# Binder design at the strand edge of a PKD domain

The target is a PKD domain-containing protein from Neomicrococcus aestuarii, possibly a single domain of it.

Target sequence: MTASDFQQLPIPPSTINLDTQGNTLRTAHTNIYATASVRNLNTTVLGQPVRVRAVPIEYIWNYGDGTTRRTYKSGEAVAGDPFDVQTETSHQFEETGTFPINLTTVYTGQFSVNGGPWISINGVARVDSAPESMTVWKTKRSLVAEDCIANPGAIGCNDG

Starting minibinder, 63 residues: MKVEEEDEDVSMYKDEDGNLRLEVKGKGSVRKSDFSGDNKNTLEAVFKDNDGEERILSLSLED

Modelled complex:
């Protein structure tokens, strides 16, 4: 099985996970991680049954804000409260906006012909995940003064 | 009458029911789904804090 054959296989992508439903605050550490696994596929080459094992070895993240990153781990959910927790796959957005999150998973492979020995594939397959979307907010709080008619002495009231 | 402050102590979290909430540290929280506005780039929610004061929390996509 050639590298080209491997690269054309329907290798399942990794799944991008966002801990806060695709919302975060500007400058907060935002945990962005993937669910990834070894993939086992069956195919036929020259009339012979071939088993393929695809192993994820590298993750290429594009955060949509001009930042890309390589990781060798897919990451994981944060135990407890995930907000503003730095992880191996977390990202801080510098500006507000809505950003597309893209992931490419790099697979190495092995194949077995007709139940024979596993042979390494010379080359990798790159598989893109379904993109996710991150909305990056900033917050502002306003204090609503008490009803000045019912309580004219309240803070911020001017009877004019 | 409304007094505006920039809010420094806000976090986001997912509650036990799976709702995304914004928490103002020491004051209270409000669900993200309760935010509304005519302009999708700026949303507001009113909540009653732990001291009984009504507050407006804004989420903005603008600088």
């Amino acid at each position: 099985m050639t590298a080209s054959d491997f690269q054309q296989l329907p290798i399942p992508p990794s799944t991008i996970n966002l801990d806060t439903q695709g919302n975060t605050l500007r400058t907060a550490h935002t945990n962005i991680y993937a669910t990834a696994s070894v993939r086992n596929l069956n195919t036929t080459v020259l009339g012979q049954p071939v088993r393929v094992r695809a192993v994820p070895i590298e993750y290429i993240w594009n955060y949509g804000d001009g930042t890309t990153r390589r990781t060798y781990k897919s990451g994981e959910a944060v135990a407890g409260d995930p907000f503003d927790v730095q992880t191996e796959t977390s990202h801080q957005f510098e500006e507000t906006g809505t950003f597309p999150i893209n992931l490419t998973t790099v697979y190495t492979g092995q194949f077995s012909v007709n139940g024979g020995p596993w042979i390494s594939i010379n080359g990798v397959a790159r598989v893109d995940s379904a993109p996710e979307s991150m909305t990056v907010w900033k917050t502002k709080r306003s204090l609503v003064a008490e009803d000045c008619i019912a309580n004219p002495g309240a803070i911020g009231c001017n009877d004019g | 009458m409304k007094v505006e402050e920039e809010d420094e102590d806000v976090s986001m979290y997912k509650d036990e029911d799976g709702n995304l909430r914004l928490e103002v540290k020491g004051k209270g929280s409000v669900r993200k789904s309760d935010f509304s506005g005519d302009n999708k780039n700026t949303l507001e929610a009113v909540f009653k804090d732990n001291d009984g004061e009504e507050r407006i929390l804004s989420l903005s996509l603008e600088d």

The site centred on the target strand from T135 to V144. Binder strands 1 and 6 formed backbone hydrogen bonds along it, while strands 2 and 3 reached target T20 to L25 and F83. Every structure and effect described here was predicted, and none was measured. A script chose the swaps, always in the binder, and applied each set to the running best.

## 1. R55V and S58G

Binder R55 lay against target L143, near the like charge of R141. Binder S58 rested on target K140 and paired with its backbone.

The variant was built from the starting design and was predicted to be a far weaker binder. It could not be placed reliably on the target. Glycine favors strands poorly and may have loosened the pairing, though the valine could also have contributed.

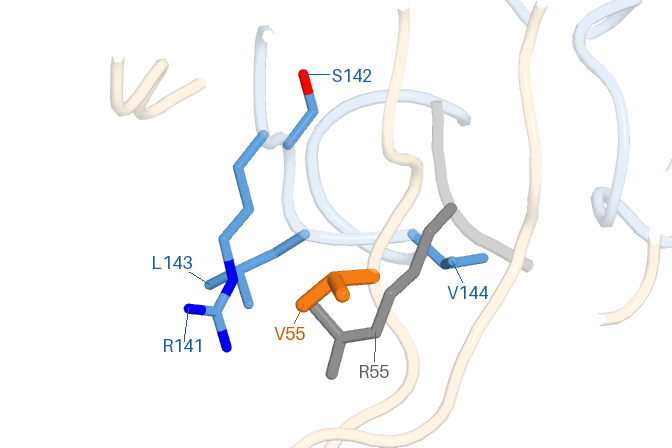
R55V beside target R141 to V144, with the old side chain gray, the new one orange and target residues blue. In every panel, a dashed line is a polar contact in that particular model; some don't hold up in repeat predictions, and the text doesn't count them.

## 2. N41Q, I56V and E62D

Binder N41 grazed target W137, and I56 paired with target S142 while leaning on V144. The backbone of binder E62 hydrogen-bonded to target K138.

The predicted outcome for engagement of the target was a loss. Q41 stayed marginal, V56 kept its backbone bond but traded V144 for target D147, and D62 lost the K138 bond. Binder K32 and L43 also left target W137, suggesting a shift in seating that outweighed contacts gained elsewhere.

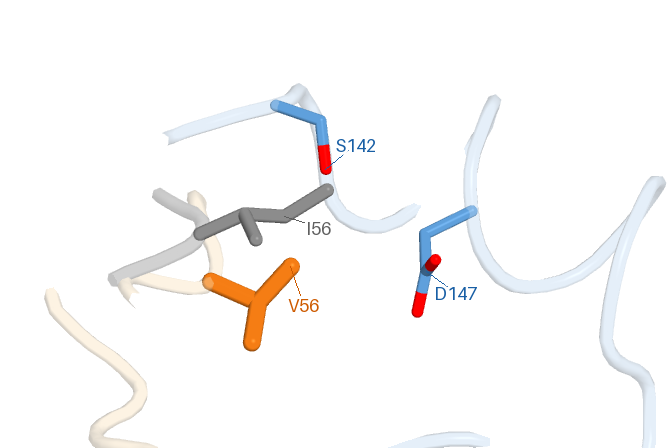
I56V near target S142 and D147, with the old binder overlaid on the new pose.

## 3. K40Y and E53I

Binder K40 only brushed target W137, and binder E53 only brushed target L143.

Against the running best, these swaps were predicted to leave a much poorer binder. No dependable pose emerged, and such faint original contacts do not explain why.

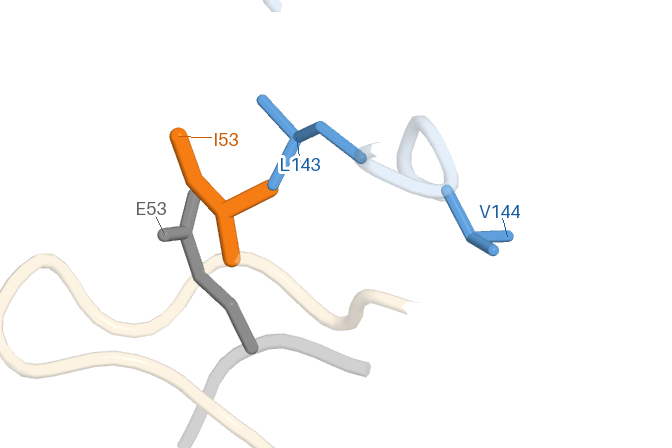
E53I near target L143 and V144, overlaid on the earlier pose.

## 4. V10M and L20H

Binder V10 sat against target L25 and T139, and binder L20 against target T20 and N23.

Built from the running best, this variant was modelled as by far the weaker binder. Its position on the target was uncertain. A longer chain at 10 or a polar ring at 20 may have spoiled the close fit of the original aliphatic residues.

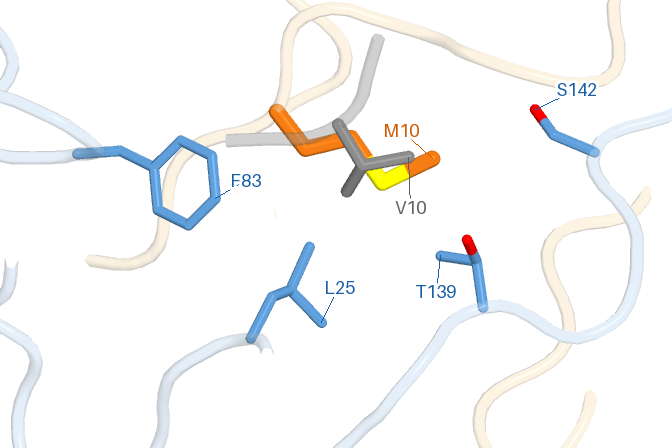
V10M among target L25, F83, T139 and S142.

## 5. V3I and R55N

Binder V3 shared a backbone hydrogen bond with target L143. Binder R55 touched the same leucine and stood close to target R141.

The computed outcome for target engagement was an improvement, and the variant became the running best. N55 lay against R141 and hydrogen-bonded to it, whereas I3 only skimmed target S142 and L143. Binder D7 and S58 gained hydrogen bonds to target T139 and the K140 backbone, respectively. Replacing a repelling charge with a hydrogen-bond acceptor probably helped, something valine at 55 could not offer, but neither swap was tested alone.

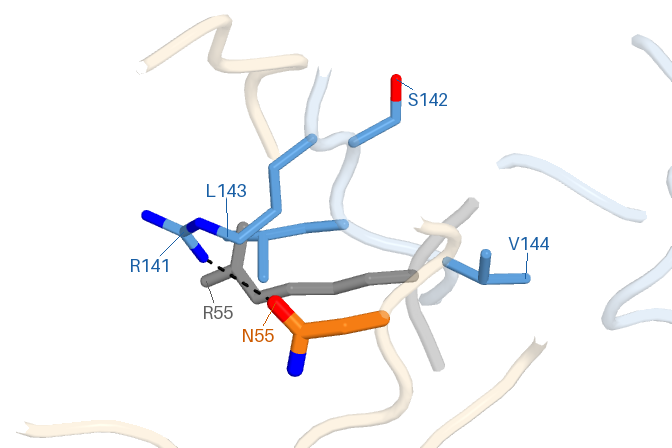
R55N beside target R141, S142, L143 and V144.

## 6. L20R, E44K and A45L

Binder L20 contacted target T20 and N23. Binder E44 and A45 had no lasting contact with the target.

Against the running best, the swaps were predicted to give a far poorer binder. R20 hydrogen-bonded to target Q21 and the T20 backbone, but binder G18 lost its own bond to Q21. K44 merely grazed target I155, and L45 stayed clear. The new polar bonds may have been poor compensation for the leucine's fit.

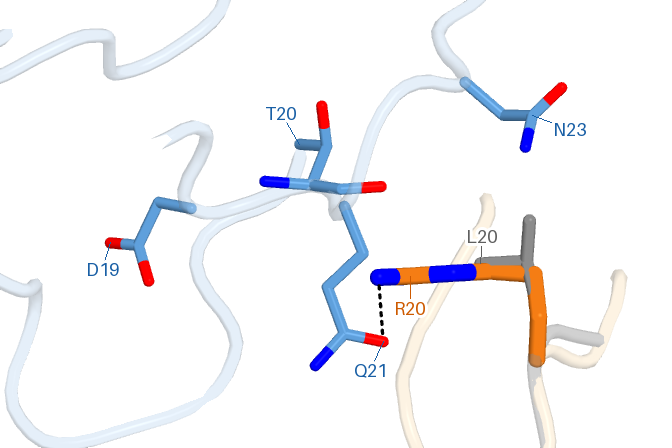
L20R near target D19, T20, Q21 and N23.

## 7. V10E, S11Q and D49S

Binder V10 touched target L25 and T139, S11 rested on target F83, and D49 brushed target L143.

This variant of the running best was predicted to be the weaker binder. E10 hydrogen-bonded to T139 but left L25, while binder D7 lost its T139 bond. Q11 kept F83 and added a bond to target D81, and S49 made no stable contact. Giving up the nonpolar contact with L25 is one plausible cost.

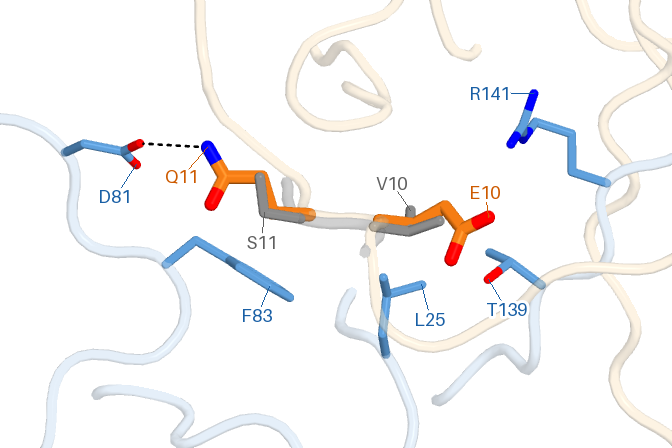
V10E and S11Q near target L25, D81, F83, T139 and R141.

## 8. S11T and V46T

Binder S11 lay on target F83, and binder V46 had no regular contact with the target.

The predicted outcome was essentially no change, so the running best stood. T11 still met F83, and T46 remained off the interface, consistent with both positions tolerating threonine.

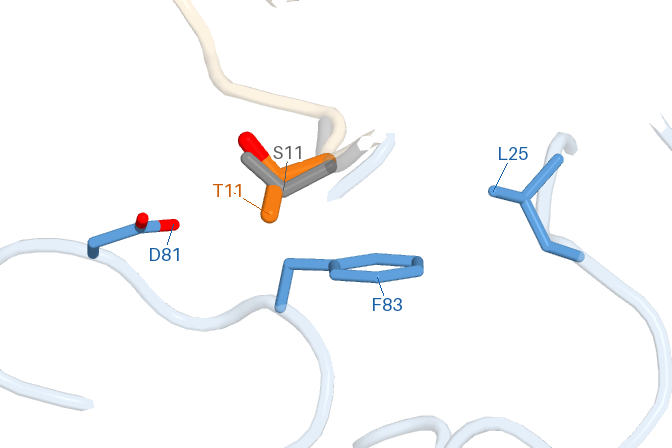
S11T near target L25, D81 and F83.

## 9. K14I, S58T and D63N

Binder K14 grazed target D19 and Q21. Binder S58 paired with target K140 and made a further hydrogen bond to its backbone, while binder D63 formed a salt bridge with target K138.

Against the running best, the swaps were predicted to leave a better binder, and all three were carried forward. I14 settled against Q21, and T58 kept the backbone pairing while exchanging the extra bond for close contact with K140. N63 gave up the salt bridge. Isoleucine and threonine branch at the beta carbon and suit strands, which, with their closer fit, may have outweighed the lost polar contacts.

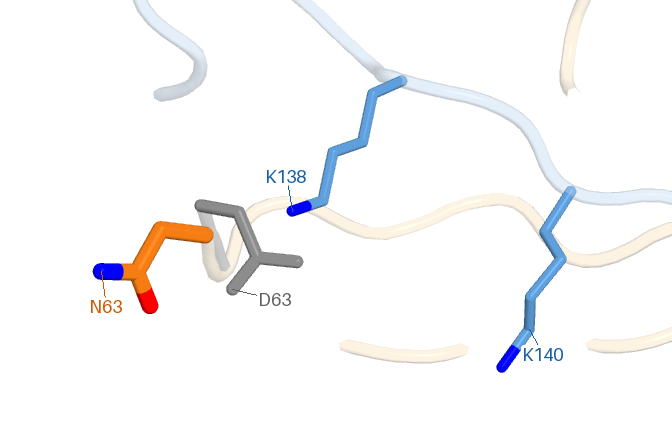
D63N near target K138 and K140.

## 10. E6R and L20A

Binder E6 lightly touched target T139 and K140, and binder L20 rested on target N23.

Made from the running best, this variant was computed to be a much weaker binder. It found no trustworthy pose. Arginine brought positive charge toward an already basic strand, and alanine removed most of the leucine's surface, so either could have been responsible.

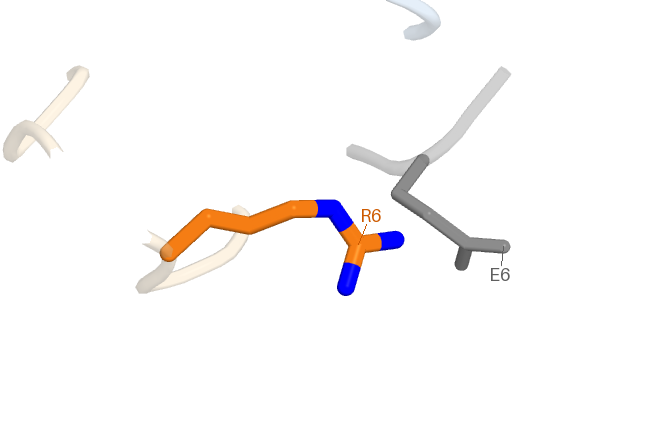
E6R overlaid on the earlier pose, with no target residue close enough to draw.

## 11. L20A, K32R and L43W

Binder L20 touched target N23, while binder K32 and L43 both lay against target W137.

The predicted outcome for engagement was a large loss. Again the complex could not be modelled with confidence. L20A was shared with the previous variant, which made it a suspect, but bulkier side chains may also have crowded W137.

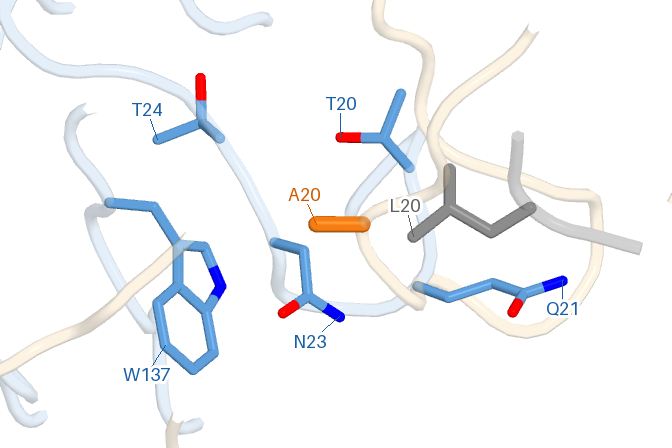
L20A overlaid on the earlier pose, with target T20, Q21, N23, T24 and W137.

## 12. E53K and L61P

Binder E53 skimmed target L143. Binder L61 fitted against target G97, T135 and W137, with a backbone hydrogen bond to T96.

Against the running best, this pair was predicted to leave a far poorer binder. K53 still only skimmed L143. P61 kept the T96 bond and W137 but lost G97 and T135, probably because its compact ring covered less of the patch. The charge reversal at 53 may have added to the cost.

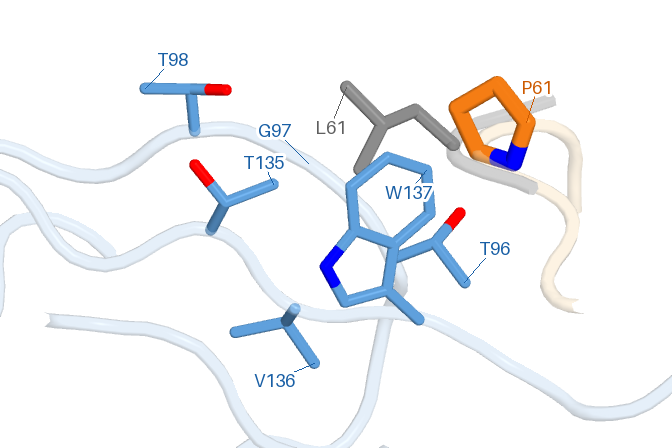
L61P among target T96 to T98 and T135 to W137.

## 13. Y13K, V24W and E53M

Binder Y13 grazed target D81, V24 touched target R141, and E53 grazed target L143.

Built from the running best, the variant was predicted to be neither appreciably stronger nor weaker, and was not kept. K13 remained marginal, W24 still met R141, and M53 made fuller contact with L143. The added nonpolar surface apparently brought no net benefit.

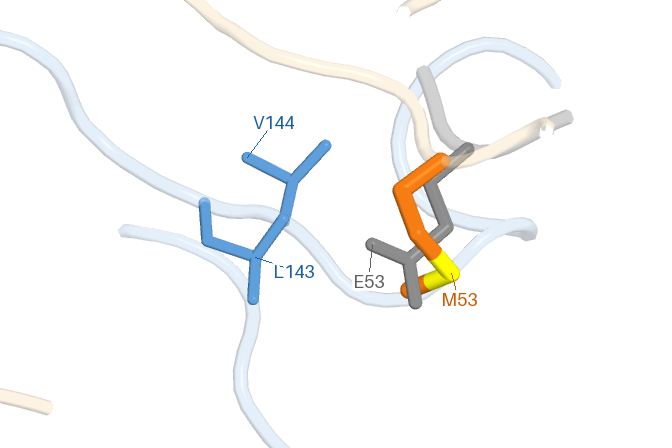
E53M near target L143 and V144.

## 14. E8P and E53Q

Binder E8, in the loop after strand 1, had no persistent target contact. Binder E53 lay at the fringe of target L143.

The modelled outcome for engagement was an improvement, making this the running best. P8 nestled against target T139, K140 and R141, while Q53 only brushed target L143 and I155. Binder L57 lost contact with R141, and binder K27 came near its like charge. Proline probably supplied a fitting surface and stiffened the loop, although its effect was not separated from that of Q53.

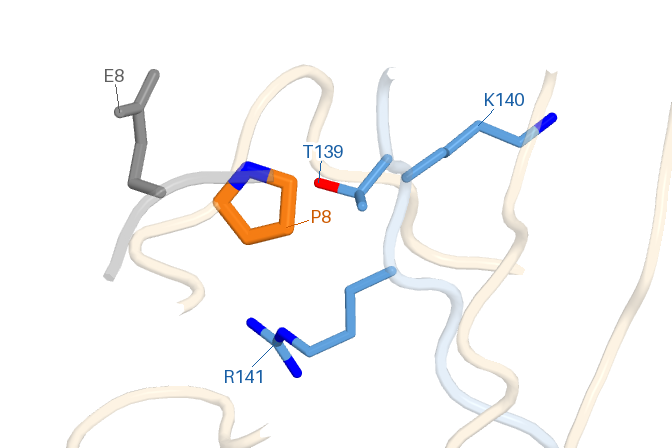
E8P against target T139, K140 and R141.

## 15. M12A and L20E

Binder M12 spanned target T20, N23, T24, L25 and F83. Binder L20 shared T20 and N23 with it.

Against the running best, the swaps were predicted to leave a poorer binder. A12 reached only F83, and E20 just grazed target Q21. Binder I14 and G18 lost their hold on Q21, and binder K32 left target W137. Removing both large nonpolar side chains probably loosened this flank.

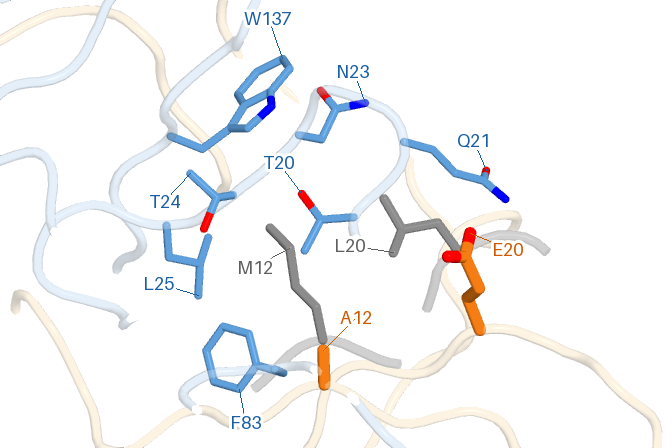
M12A and L20E with target T20, Q21, N23 to L25, F83 and W137.

## 16. E54L and N63S

Binder E54 paired with the backbone of target V144. In the running best, binder N63 lay against target E95 and hydrogen-bonded to T96.

The variant was computed to bind about as well as the running best, which stayed in place. L54 kept the pairing and reached target I149, while S63 only brushed target K138. The gain and loss may have cancelled, or both may have mattered little.

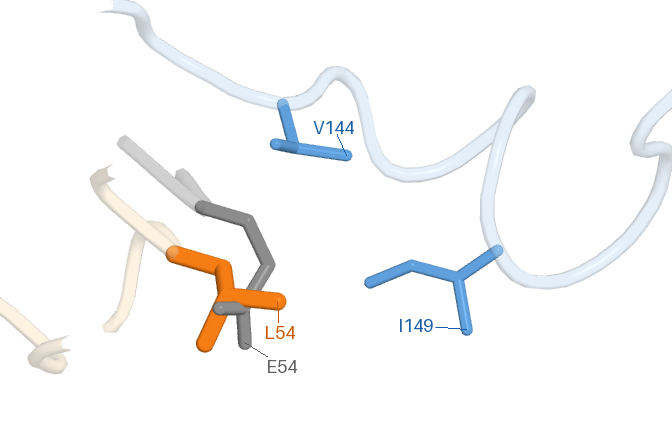
E54L near target V144 and I149.

## 17. M1F, E6R and L57K

Binder M1 grazed target L143, A145, G156 and D159. Binder E6 rested on target K140, and L57 skimmed target T139 and K140.

The predicted outcome for engagement was a steep loss. No reliable placement was found. Two new positive charges near the basic target strand may have been repelled, in line with the earlier E6R variant, but no swap was isolated.

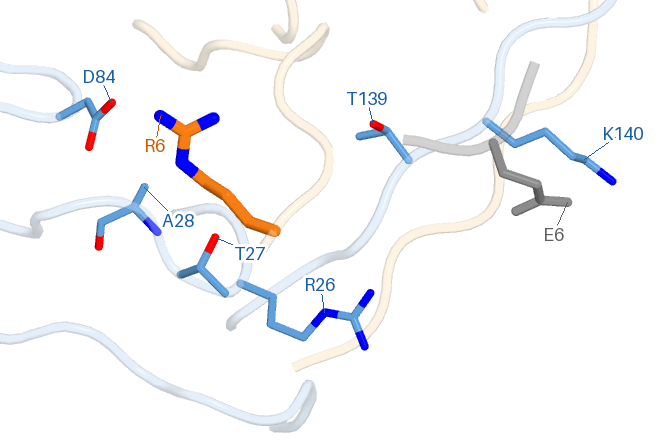
E6R overlaid on the earlier pose, near target R26 to A28, D84, T139 and K140.

## What this target wants

The best design was variant 14, carrying V3I, E8P, K14I, E53Q, R55N, S58T and D63N. It was predicted to bind far better than the start, with a confidently modelled interface.

Final sequence: MKIEEEDPDVSMYIDEDGNLRLEVKGKGSVRKSDFSGDNKNTLEAVFKDNDGQENILTLSLEN

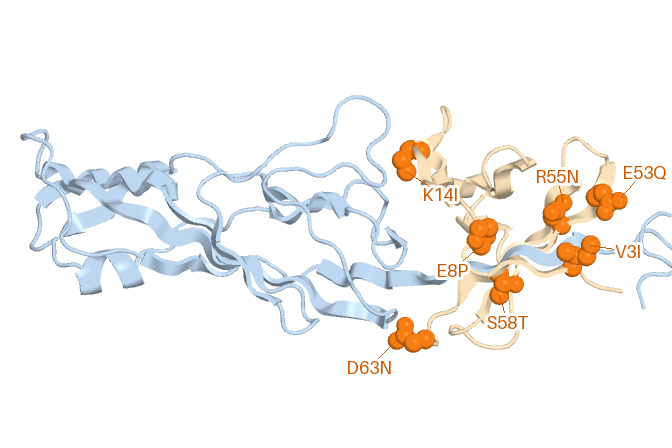
The final complex, with the target pale blue, the binder pale orange and the changed side chains as orange spheres.

The predictions favored backbone pairing along target K138 to V144, supplied by binder positions 3, 5 and 7 on one side and 54, 56, 58 and 60 on the other. Around target K140 and R141, they favored acidic E4, E5 and E6, a neutral hydrogen-bond acceptor at 55, threonine at 58 and proline at 8.

On the flanks, they favored nonpolar side chains: binder V10, M12, I14 and L20 against target T20 to L25 and F83, and binder L43, L59 and L61 around target W137. Every variant that replaced V10 or L20 was predicted to bind more weakly, even when it gained hydrogen bonds.

The predictions argued against added positive charge near the basic strand, glycine at 58, and smaller side chains at 12, 20 or 61. Because swaps always came in groups, these preferences for individual positions remain inferences.